Reading the interface of a minibinder for ribosomal protein bL25

The target is a bacterial large ribosomal subunit protein bL25 (L25 domain-containing protein).

Target sequence: MTERVLTAWVRSCQEIGTRPSRRLRRQGFIPAVVYGKSVPNGNLPIKLDASEVRKVLGPTIPELKIPVRLRVHMGDDVLEFDTVLQEVQWDPMRLDYRHLDFFVPAIAEEKAQPEELAPAA

Starting binder: NIREELRDELEDTYDELFDIKRNIKRSLFRIYKENPEISEEIYQEFRDELNRAWRPISDFYYALMFLLQ

The two are predicted to dock like this:
């Protein structure tokens, strides 16, 4: 029954850039992006809770392009994406994730919303 | 002290380089989105090439940071 599910929040414009990203990491967040043609503007900057990421993805770098379901809060809306963890930027001195890239494949795009848009049959 | 100041300067520079890499990825996506002949697979290949070019920079940075610690 268990699948990898992570909660994320869209970053505000004040949370994007070099210094805001460092501040987010100091605050216990990991800056990330979800991207693909089905994603709003094709690229959606997000942040995730570092403790949750370590719990779900593990304390070591996953080498495989593993599936991850993202629940992304955008204001009052919650968007769900079926993604692949495509890229991991690791900080070997802090032993923590620095940045994550979640990719929404085109095929998954057509199926990314069936569980949310058509689940209540 | 001088070691701490150098570490801070290197970290700032590395973070800015990383953001430049992210900006390049955004530009690549814009090109991908505006050119229907570019497949999703080709787009990902370009991102992979950028990551391969980035790896030596990341390795060098962390080697220096380890030495300064």
């Amino acid at each position: 029954m268990t699948e990898r599910v992570l909660t994320a929040w869209v970053r505000s414009c004040q949370e994007i850039g070099t210094r805001p990203s460092r501040r987010l990491r100091r605050q216990g967040f990991i800056p990330a992006v979800v991207y693909g043609k089905s994603v709003p503007n094709g690229n959606l900057p997000i942040k995730l809770d570092a403790s949750e990421v370590r719990k779900v993805l593990g304390p070591t770098i996953p080498e495989l392009k593993i599936p991850v379901r993202l629940r992304v809060h955008m204001g009052d809306d919650v968007l769900e994406f079926d993604t692949v963890l495509q890229e991991v930027q690791w900080d070997p001195m802090r032993l923590d994730y620095r940045h994550l890239d979640f990719f929404v494949p085109a095929i998954a795009e057509e199926k990314a919303q069936p569980e949310e848009l058509a689940p209540a049959a | 002290n001088i070691r701490e100041e150098l570490r801070d300067e290197l970290e700032d520079t590395y973070d800015e380089l990383f953001d430049i890499k992210r900006n390049i990825k955004r530009s690549l996506f814009r090109i991908y989105k505006e050119n229907p002949e570019i497949s999703e697979e080709i787009y990902q290949e370009f991102r992979d090439e950028l990551n391969r070019a980035w790896r030596p920079i990341s390795d060098f940075y962390y080697a220096l940071m380890f030495l300064l610690q």

The structures and binding effects here are model predictions, so experiments might tell a different story.

Trial 1. What do R26V and F66R do to the starting binder, our first reference? R26, in helix 1, has no steady partner, and F66, in helix 2, only grazes the target's M93. Prediction: The modelled interaction gets much stronger, and this design becomes the reference. V26 rests against the target's N43, R66 skims its P92 and M93, and the binder's R47 gains a hydrogen bond to target Q86. A compact valine may fit better than a long, flexible arginine, though either mutation could be responsible.

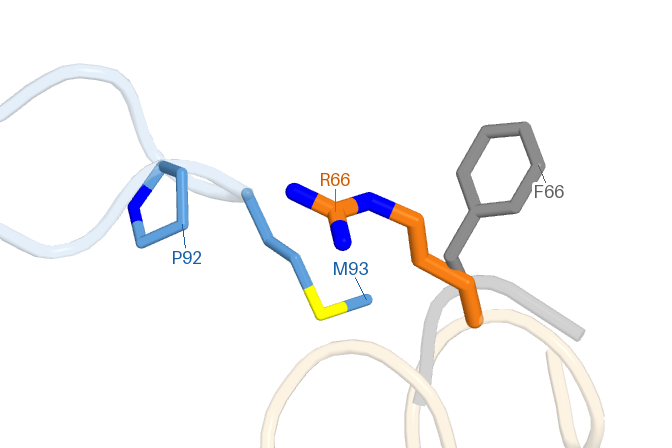
F66R beside target P92 and M93, with the old side chain in gray, the new one in orange and target residues in blue. The close-ups each come from a single predicted structure, whose polar contacts are dashed; the description keeps to bonds found in a majority of the models.

Trial 2. How does the reference respond to K21Y, K25A and Q44F? Both lysines form salt bridges with the target's E87, and K25 also reaches its D101 and Y35. In helix 2, Q44 hydrogen-bonds to target Q86. Prediction: This variant is expected to be a weaker binder. Y21 hydrogen-bonds to E87, A25 has no lasting contact, and F44 lies against target Q86 and F103. Removing positive charge opposite an acidic patch is a plausible cost.

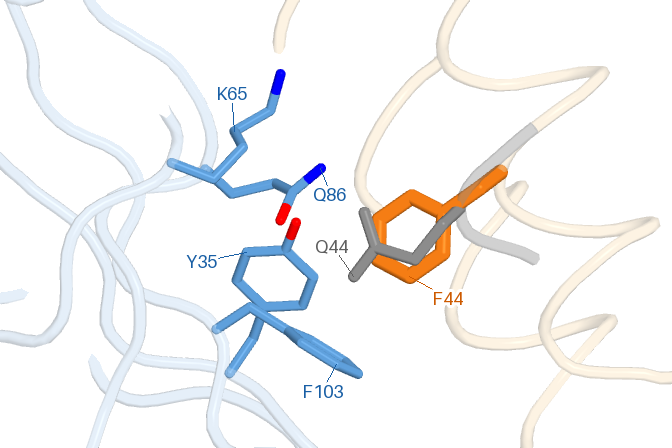
Q44F with target Y35, K65, Q86 and F103.

Trial 3. What happens with R22L and F29M, both in helix 1? The binder's R22 only brushes target Y35, while F29 covers the target's Y35, G36, K37, G42 and F103. Prediction: The modelled interaction gets stronger, and both mutations join the reference. L22 lightly touches target V33, Y35 and H99, and M29 keeps Y35, G36 and G42. Leucine may suit this partly nonpolar spot better than a charge does, but the contacts offer no clear explanation.

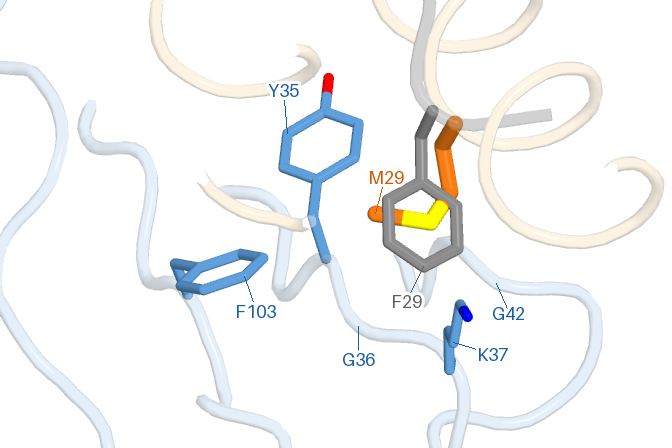
F29M with target Y35, G36, K37, G42 and F103.

Trial 4. Where do F18Y, Y32A and R66V lead? F18 sits against the target's Q89 and H99, Y32 leans on its K37, and R66 is just within reach of its P92 and M93. Prediction: A much weaker binder is expected. Y18 adds a hydrogen bond to H99, but A32 hardly reaches K37 and V66 has no steady partner. The binder's R47 also loses its bonds to target Q86 and E87. Losing the ring that lay along the target's lysine may contribute.

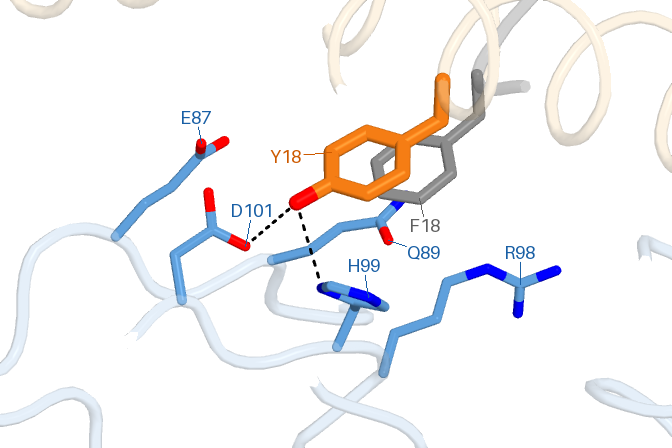
F18Y with target E87, Q89, R98, H99 and D101.

Trial 5. What about M29A, R47Q and N51Q? M29 covers target Y35, G36 and G42. In helix 2, R47 hydrogen-bonds to the target's Q86 and pairs with its E87 and D101, while N51 touches E87. Prediction: The modelled interaction gets weaker. Q51 gains a hydrogen bond to target Q89, but A29 retains only Y35 and Q47 merely grazes Q86. The lost salt bridges and reduced cover over the glycine loop probably outweigh that gain.

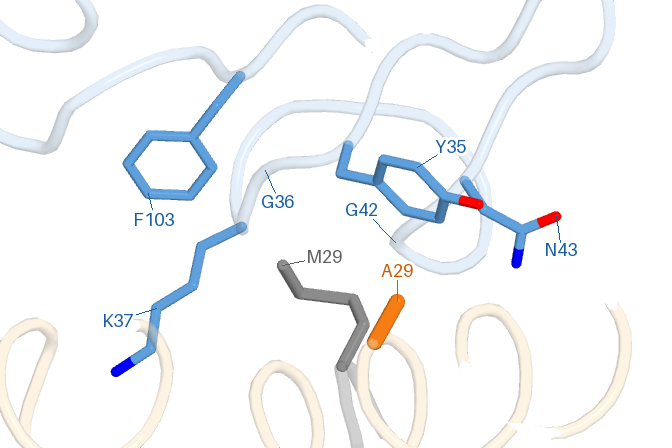
M29A with target Y35, G36, K37, G42, N43 and F103.

Trial 6. Do Y14F and D48E make a difference? Y14 lightly contacts the target's Q89 and R98, and D48 has no regular partner. Prediction: Modelled binding is essentially unchanged, and the reference stays. F14 still brushes R98, and the longer E48 forms a salt bridge with target K65. An exposed ion pair may gain little, since water already satisfies both charges.

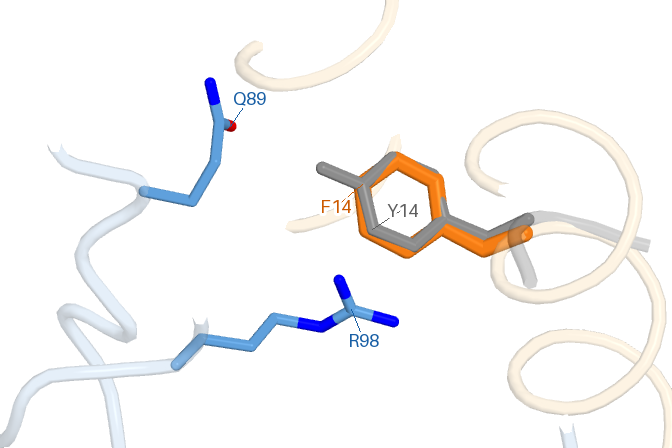
Y14F with target Q89 and R98.

Trial 7. What comes of E34N and E41D? These glutamates, one in each helix, have no steady contact with the target. Prediction: The variant is expected to bind about as well as the reference and is not kept. Neither new side chain engages the target, so these polar swaps probably just alter surface that faces solvent.

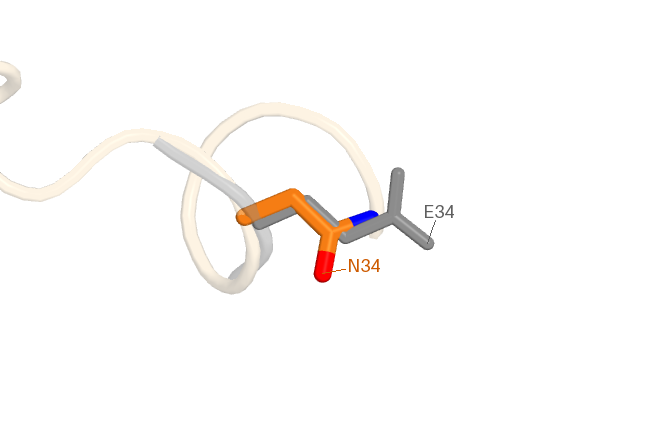
E34N, with no target residue close enough to draw.

Trial 8. How do K21H and Y32Q fare? K21 makes a salt bridge with the target's E87, and Y32 lies along its K37. Prediction: The modelled interaction gets much weaker. H21 hydrogen-bonds to E87 and Q32 still touches K37, but the binder's E40 loses target F103 and A106. Keeping a contact may not be enough: histidine is mostly uncharged, and glutamine lacks tyrosine's broad face.

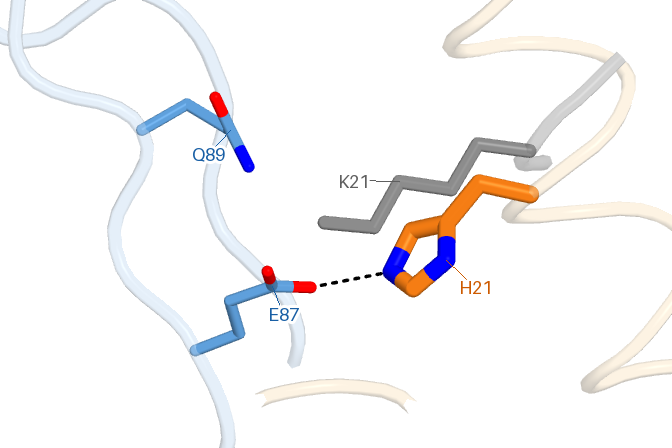
K21H with target E87 and Q89.

Trial 9. What follows from D15P and E40M? D15, in helix 1, touches the target's T18 and forms salt bridges with its R22 and R98. E40, in helix 2, rests on target F103 and hydrogen-bonds to the backbone of A106. Prediction: This should be a much weaker binder, and the model cannot place it with confidence, so its contacts are unknown. Proline removes the charge and tends to disrupt a helix, while methionine cannot reproduce glutamate's hydrogen bonding. Either could matter.

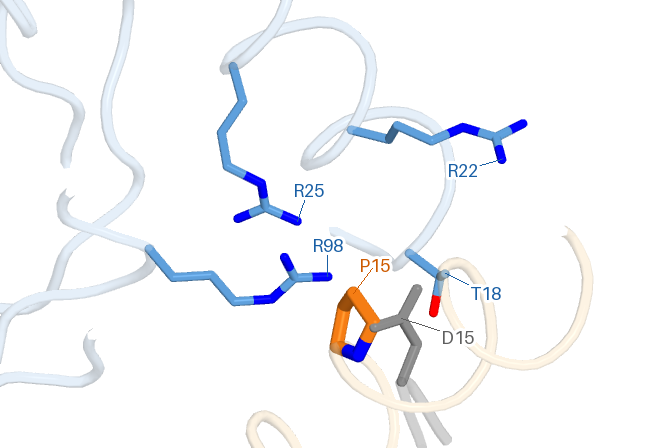
D15P with target T18, R22, R25 and R98.

Trial 10. What is the effect of E11G and L22W in helix 1? E11 lies against the target's R22, while the binder's L22 lightly touches target V33, Y35 and H99. Prediction: Modelled binding weakens sharply. G11 hydrogen-bonds through its backbone to target R22, and W22 spreads over target V33, N43 and P45, but the binder's V26 loses N43. Tryptophan may crowd its neighbour out, and glycine may loosen the helix.

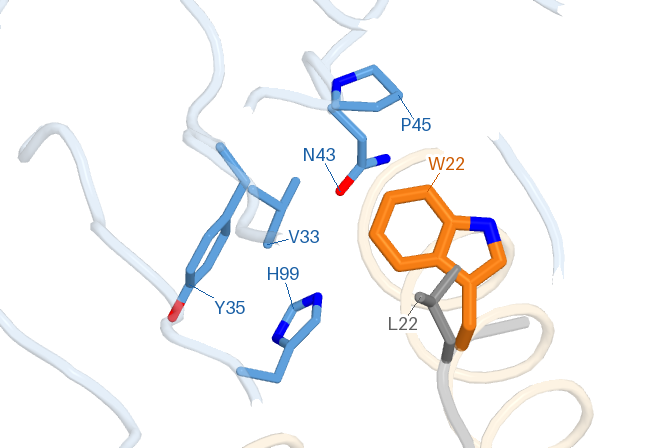
L22W with target V33, Y35, N43, P45 and H99.

Trial 11. How does the binder take K33R and N51P? K33 touches the target's K37, and N51, in the middle of helix 2, touches its E87. Prediction: It is expected to be a much weaker binder. R33 hydrogen-bonds to the K37 backbone and reaches target N41 and G42, and P51 still meets E87. However, the binder's Q44 and R47 both lose their hydrogen bonds to target Q86, which suggests that proline distorts helix 2.

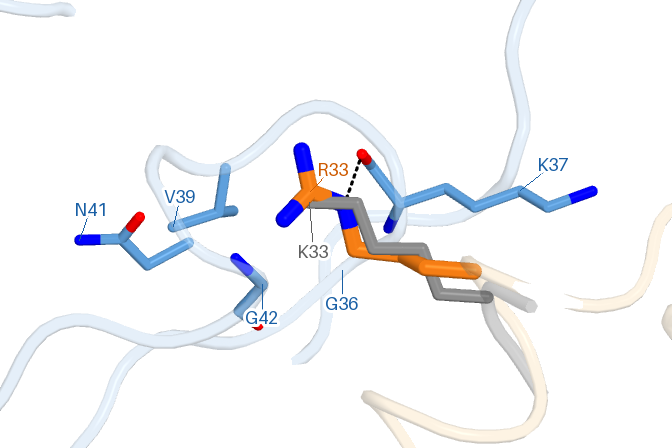
K33R with target G36, K37, V39, N41 and G42.

Trial 12. What do Y43S and R47L change along helix 2? Y43 rests on the target's F103, and R47 ties together its Q86, E87 and D101. Prediction: The modelled interaction becomes much weaker. S43 has no steady contact, and L47 meets target Y35 instead of the polar cluster. Serine is probably too small to replace a ring, and leucine offers the acids no countercharge.

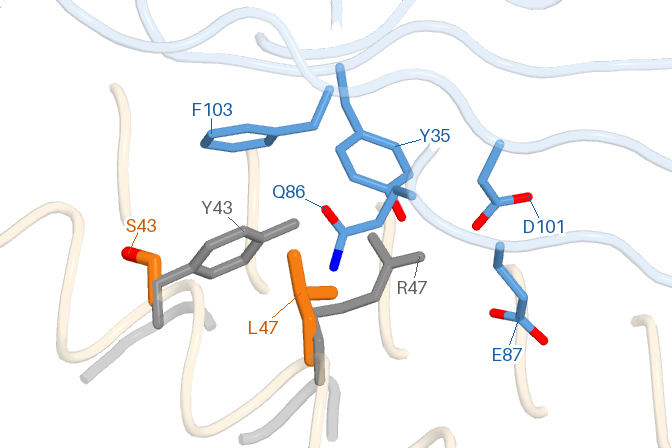
R47L and Y43S with target Y35, Q86, E87, D101 and F103.

Trial 13. What happens when E11V, E40K and M65V come together? E11 contacts the target's R22, E40 its F103 and A106 backbone, and M65 its M93. Prediction: Much weaker binding is expected, with no reliable placement from which to read contacts. Valine is short and a poor helix former, and lysine reverses the charge at 40. As in trial 9, replacing E40 accompanies an uncertain complex, though other mutations could be the cause.

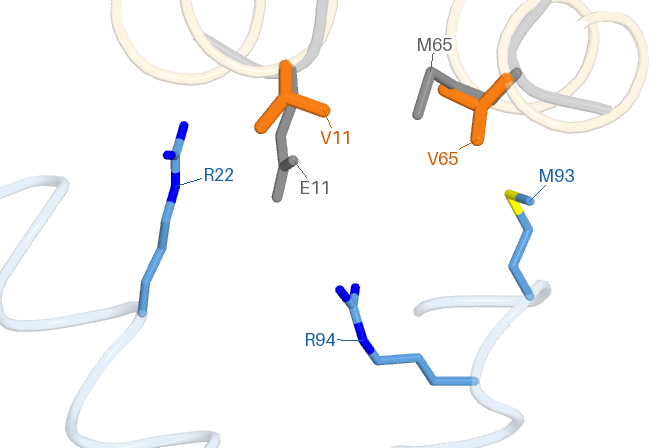
E11V and M65V with target R22, M93 and R94, the variant laid onto the earlier design's pose.

Trial 14. How do V26I, Q44F and N51S compare with the reference? V26 touches the target's N43, Q44 hydrogen-bonds to its Q86, and N51 sits against its E87. Prediction: The modelled interaction is weaker. I26 keeps N43 and S51 hydrogen-bonds to E87. F44 trades the Q86 bond for contact with target F103, while the binder's E40 loses F103 and A106. The added ring may disturb the fit around E40.

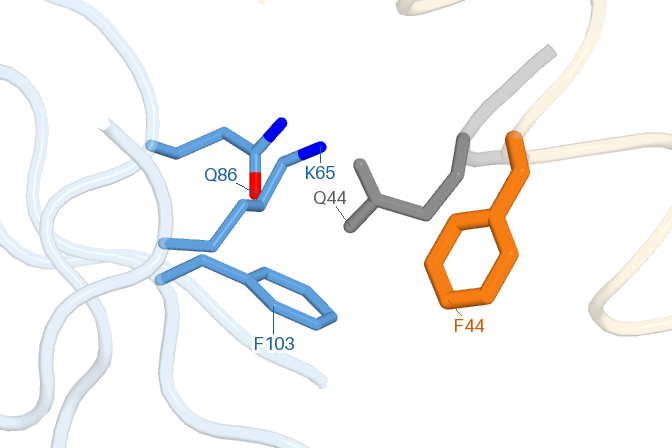
Q44F with target K65, Q86 and F103.

Trial 15. What do E9R, D19Q and L67A bring? None of the original residues, E9 and D19 in helix 1 or L67 in helix 2, holds a steady target contact. Prediction: This design is expected to be a stronger binder and becomes the reference. Q19 grazes target G17, R9 and A67 stay clear, and the binder's E40 picks up target P105. Such small contact changes explain little; overall charge or helix stability may be involved.

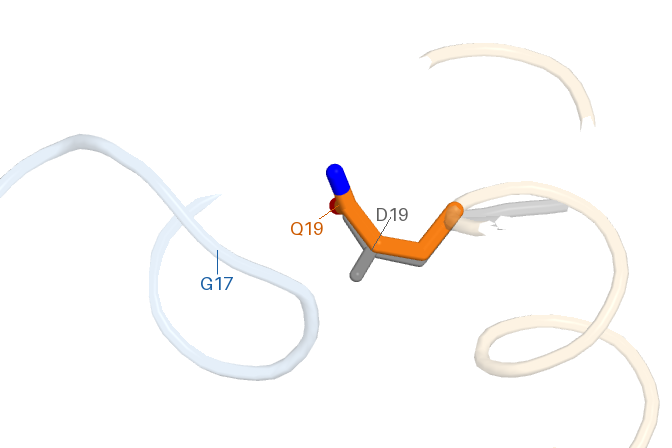
D19Q with target G17.

Trial 16. What results from pairing M29F with K33R? M29 now covers the target's Y35, G36, G42 and F103, and K33 touches its K37. Prediction: Modelled binding stays about level, so neither mutation is kept. F29 covers the same patch plus K37, and R33 skims target K37, N41 and G42. Either large nonpolar residue seems to suit position 29. The tolerance of R33 also points toward proline as the likelier problem in trial 11.

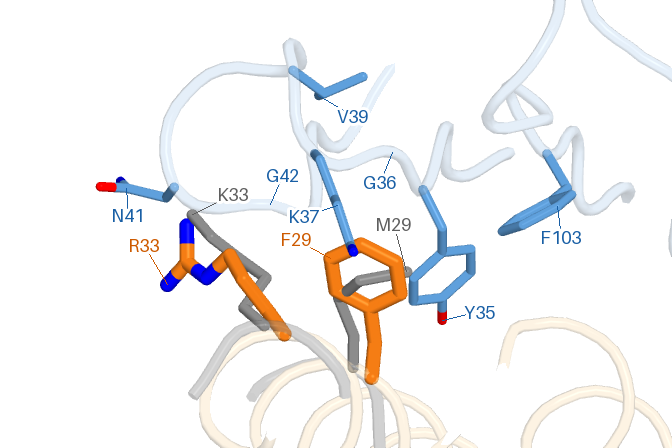
M29F and K33R with target Y35, G36, K37, V39, N41, G42 and F103.

Trial 17. What do L28I and Q44F do? L28, in helix 1, has no lasting target contact, and Q44 hydrogen-bonds to the target's Q86. Prediction: The modelled interaction gets much weaker. I28 stays off the target, F44 lies against its Q86 and F103, and the binder's K21 loses its salt bridge to target E87. Every variant with Q44F falls behind, suggesting that the polar amide matters, although that mutation never appears alone.

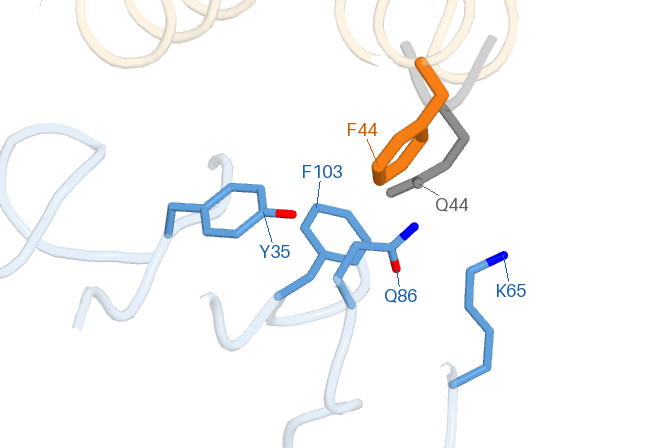
Q44F with target Y35, K65, Q86 and F103.

The best design comes from trial 15 and carries E9R, D19Q, R22L, R26V, F29M, F66R and L67A. It has a confidently modelled interface and is predicted to bind much more strongly than the start.

Final binder: NIREELRDRLEDTYDELFQIKLNIKVSLMRIYKENPEISEEIYQEFRDELNRAWRPISDFYYALMRALQ

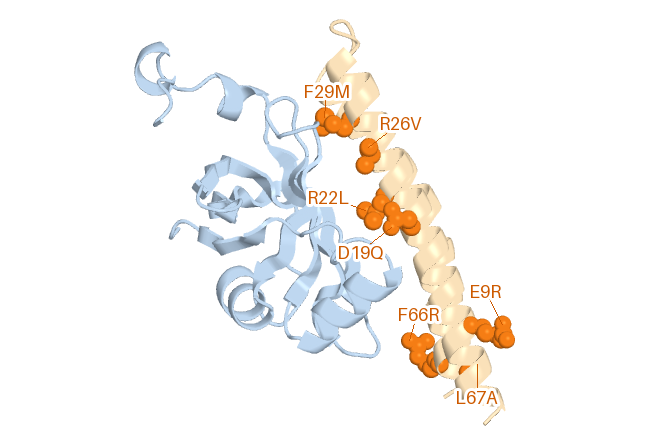
The final complex, with the target in pale blue, the binder in pale orange and side chains that differ from the start as orange spheres.

So what does this target want? The predictions favor complementary charge in two places: the binder's acidic E11, D12 and D15 facing the target's R19, R22 and R98, and the binder's basic K21, K25 and R47 facing the target's E87 and D101. They also favor keeping the hydrogen bonds from binder Q44 and R47 to target Q86, and from binder E40 to the target's A106 backbone.

Around these, the favored binder has moderate nonpolar side chains at 22 and 26, methionine or phenylalanine at 29 over the target's Y35 and glycine loop, and tyrosines at 32 and 43 against target K37 and F103. The binder's F18 on target Q89 and H99, W54 bonded to Q89, and Y62, M65 and Q69 around target M93 complete the interface, though W54, Y62 and Q69 are never varied.

The predictions argue against proline or glycine within the helices, tryptophan at 22, phenylalanine at 44, shrinking the side chains at 29, 32 or 43, and removing the paired charges or E40. Since every trial combines mutations, these preferences are inferences rather than isolated effects.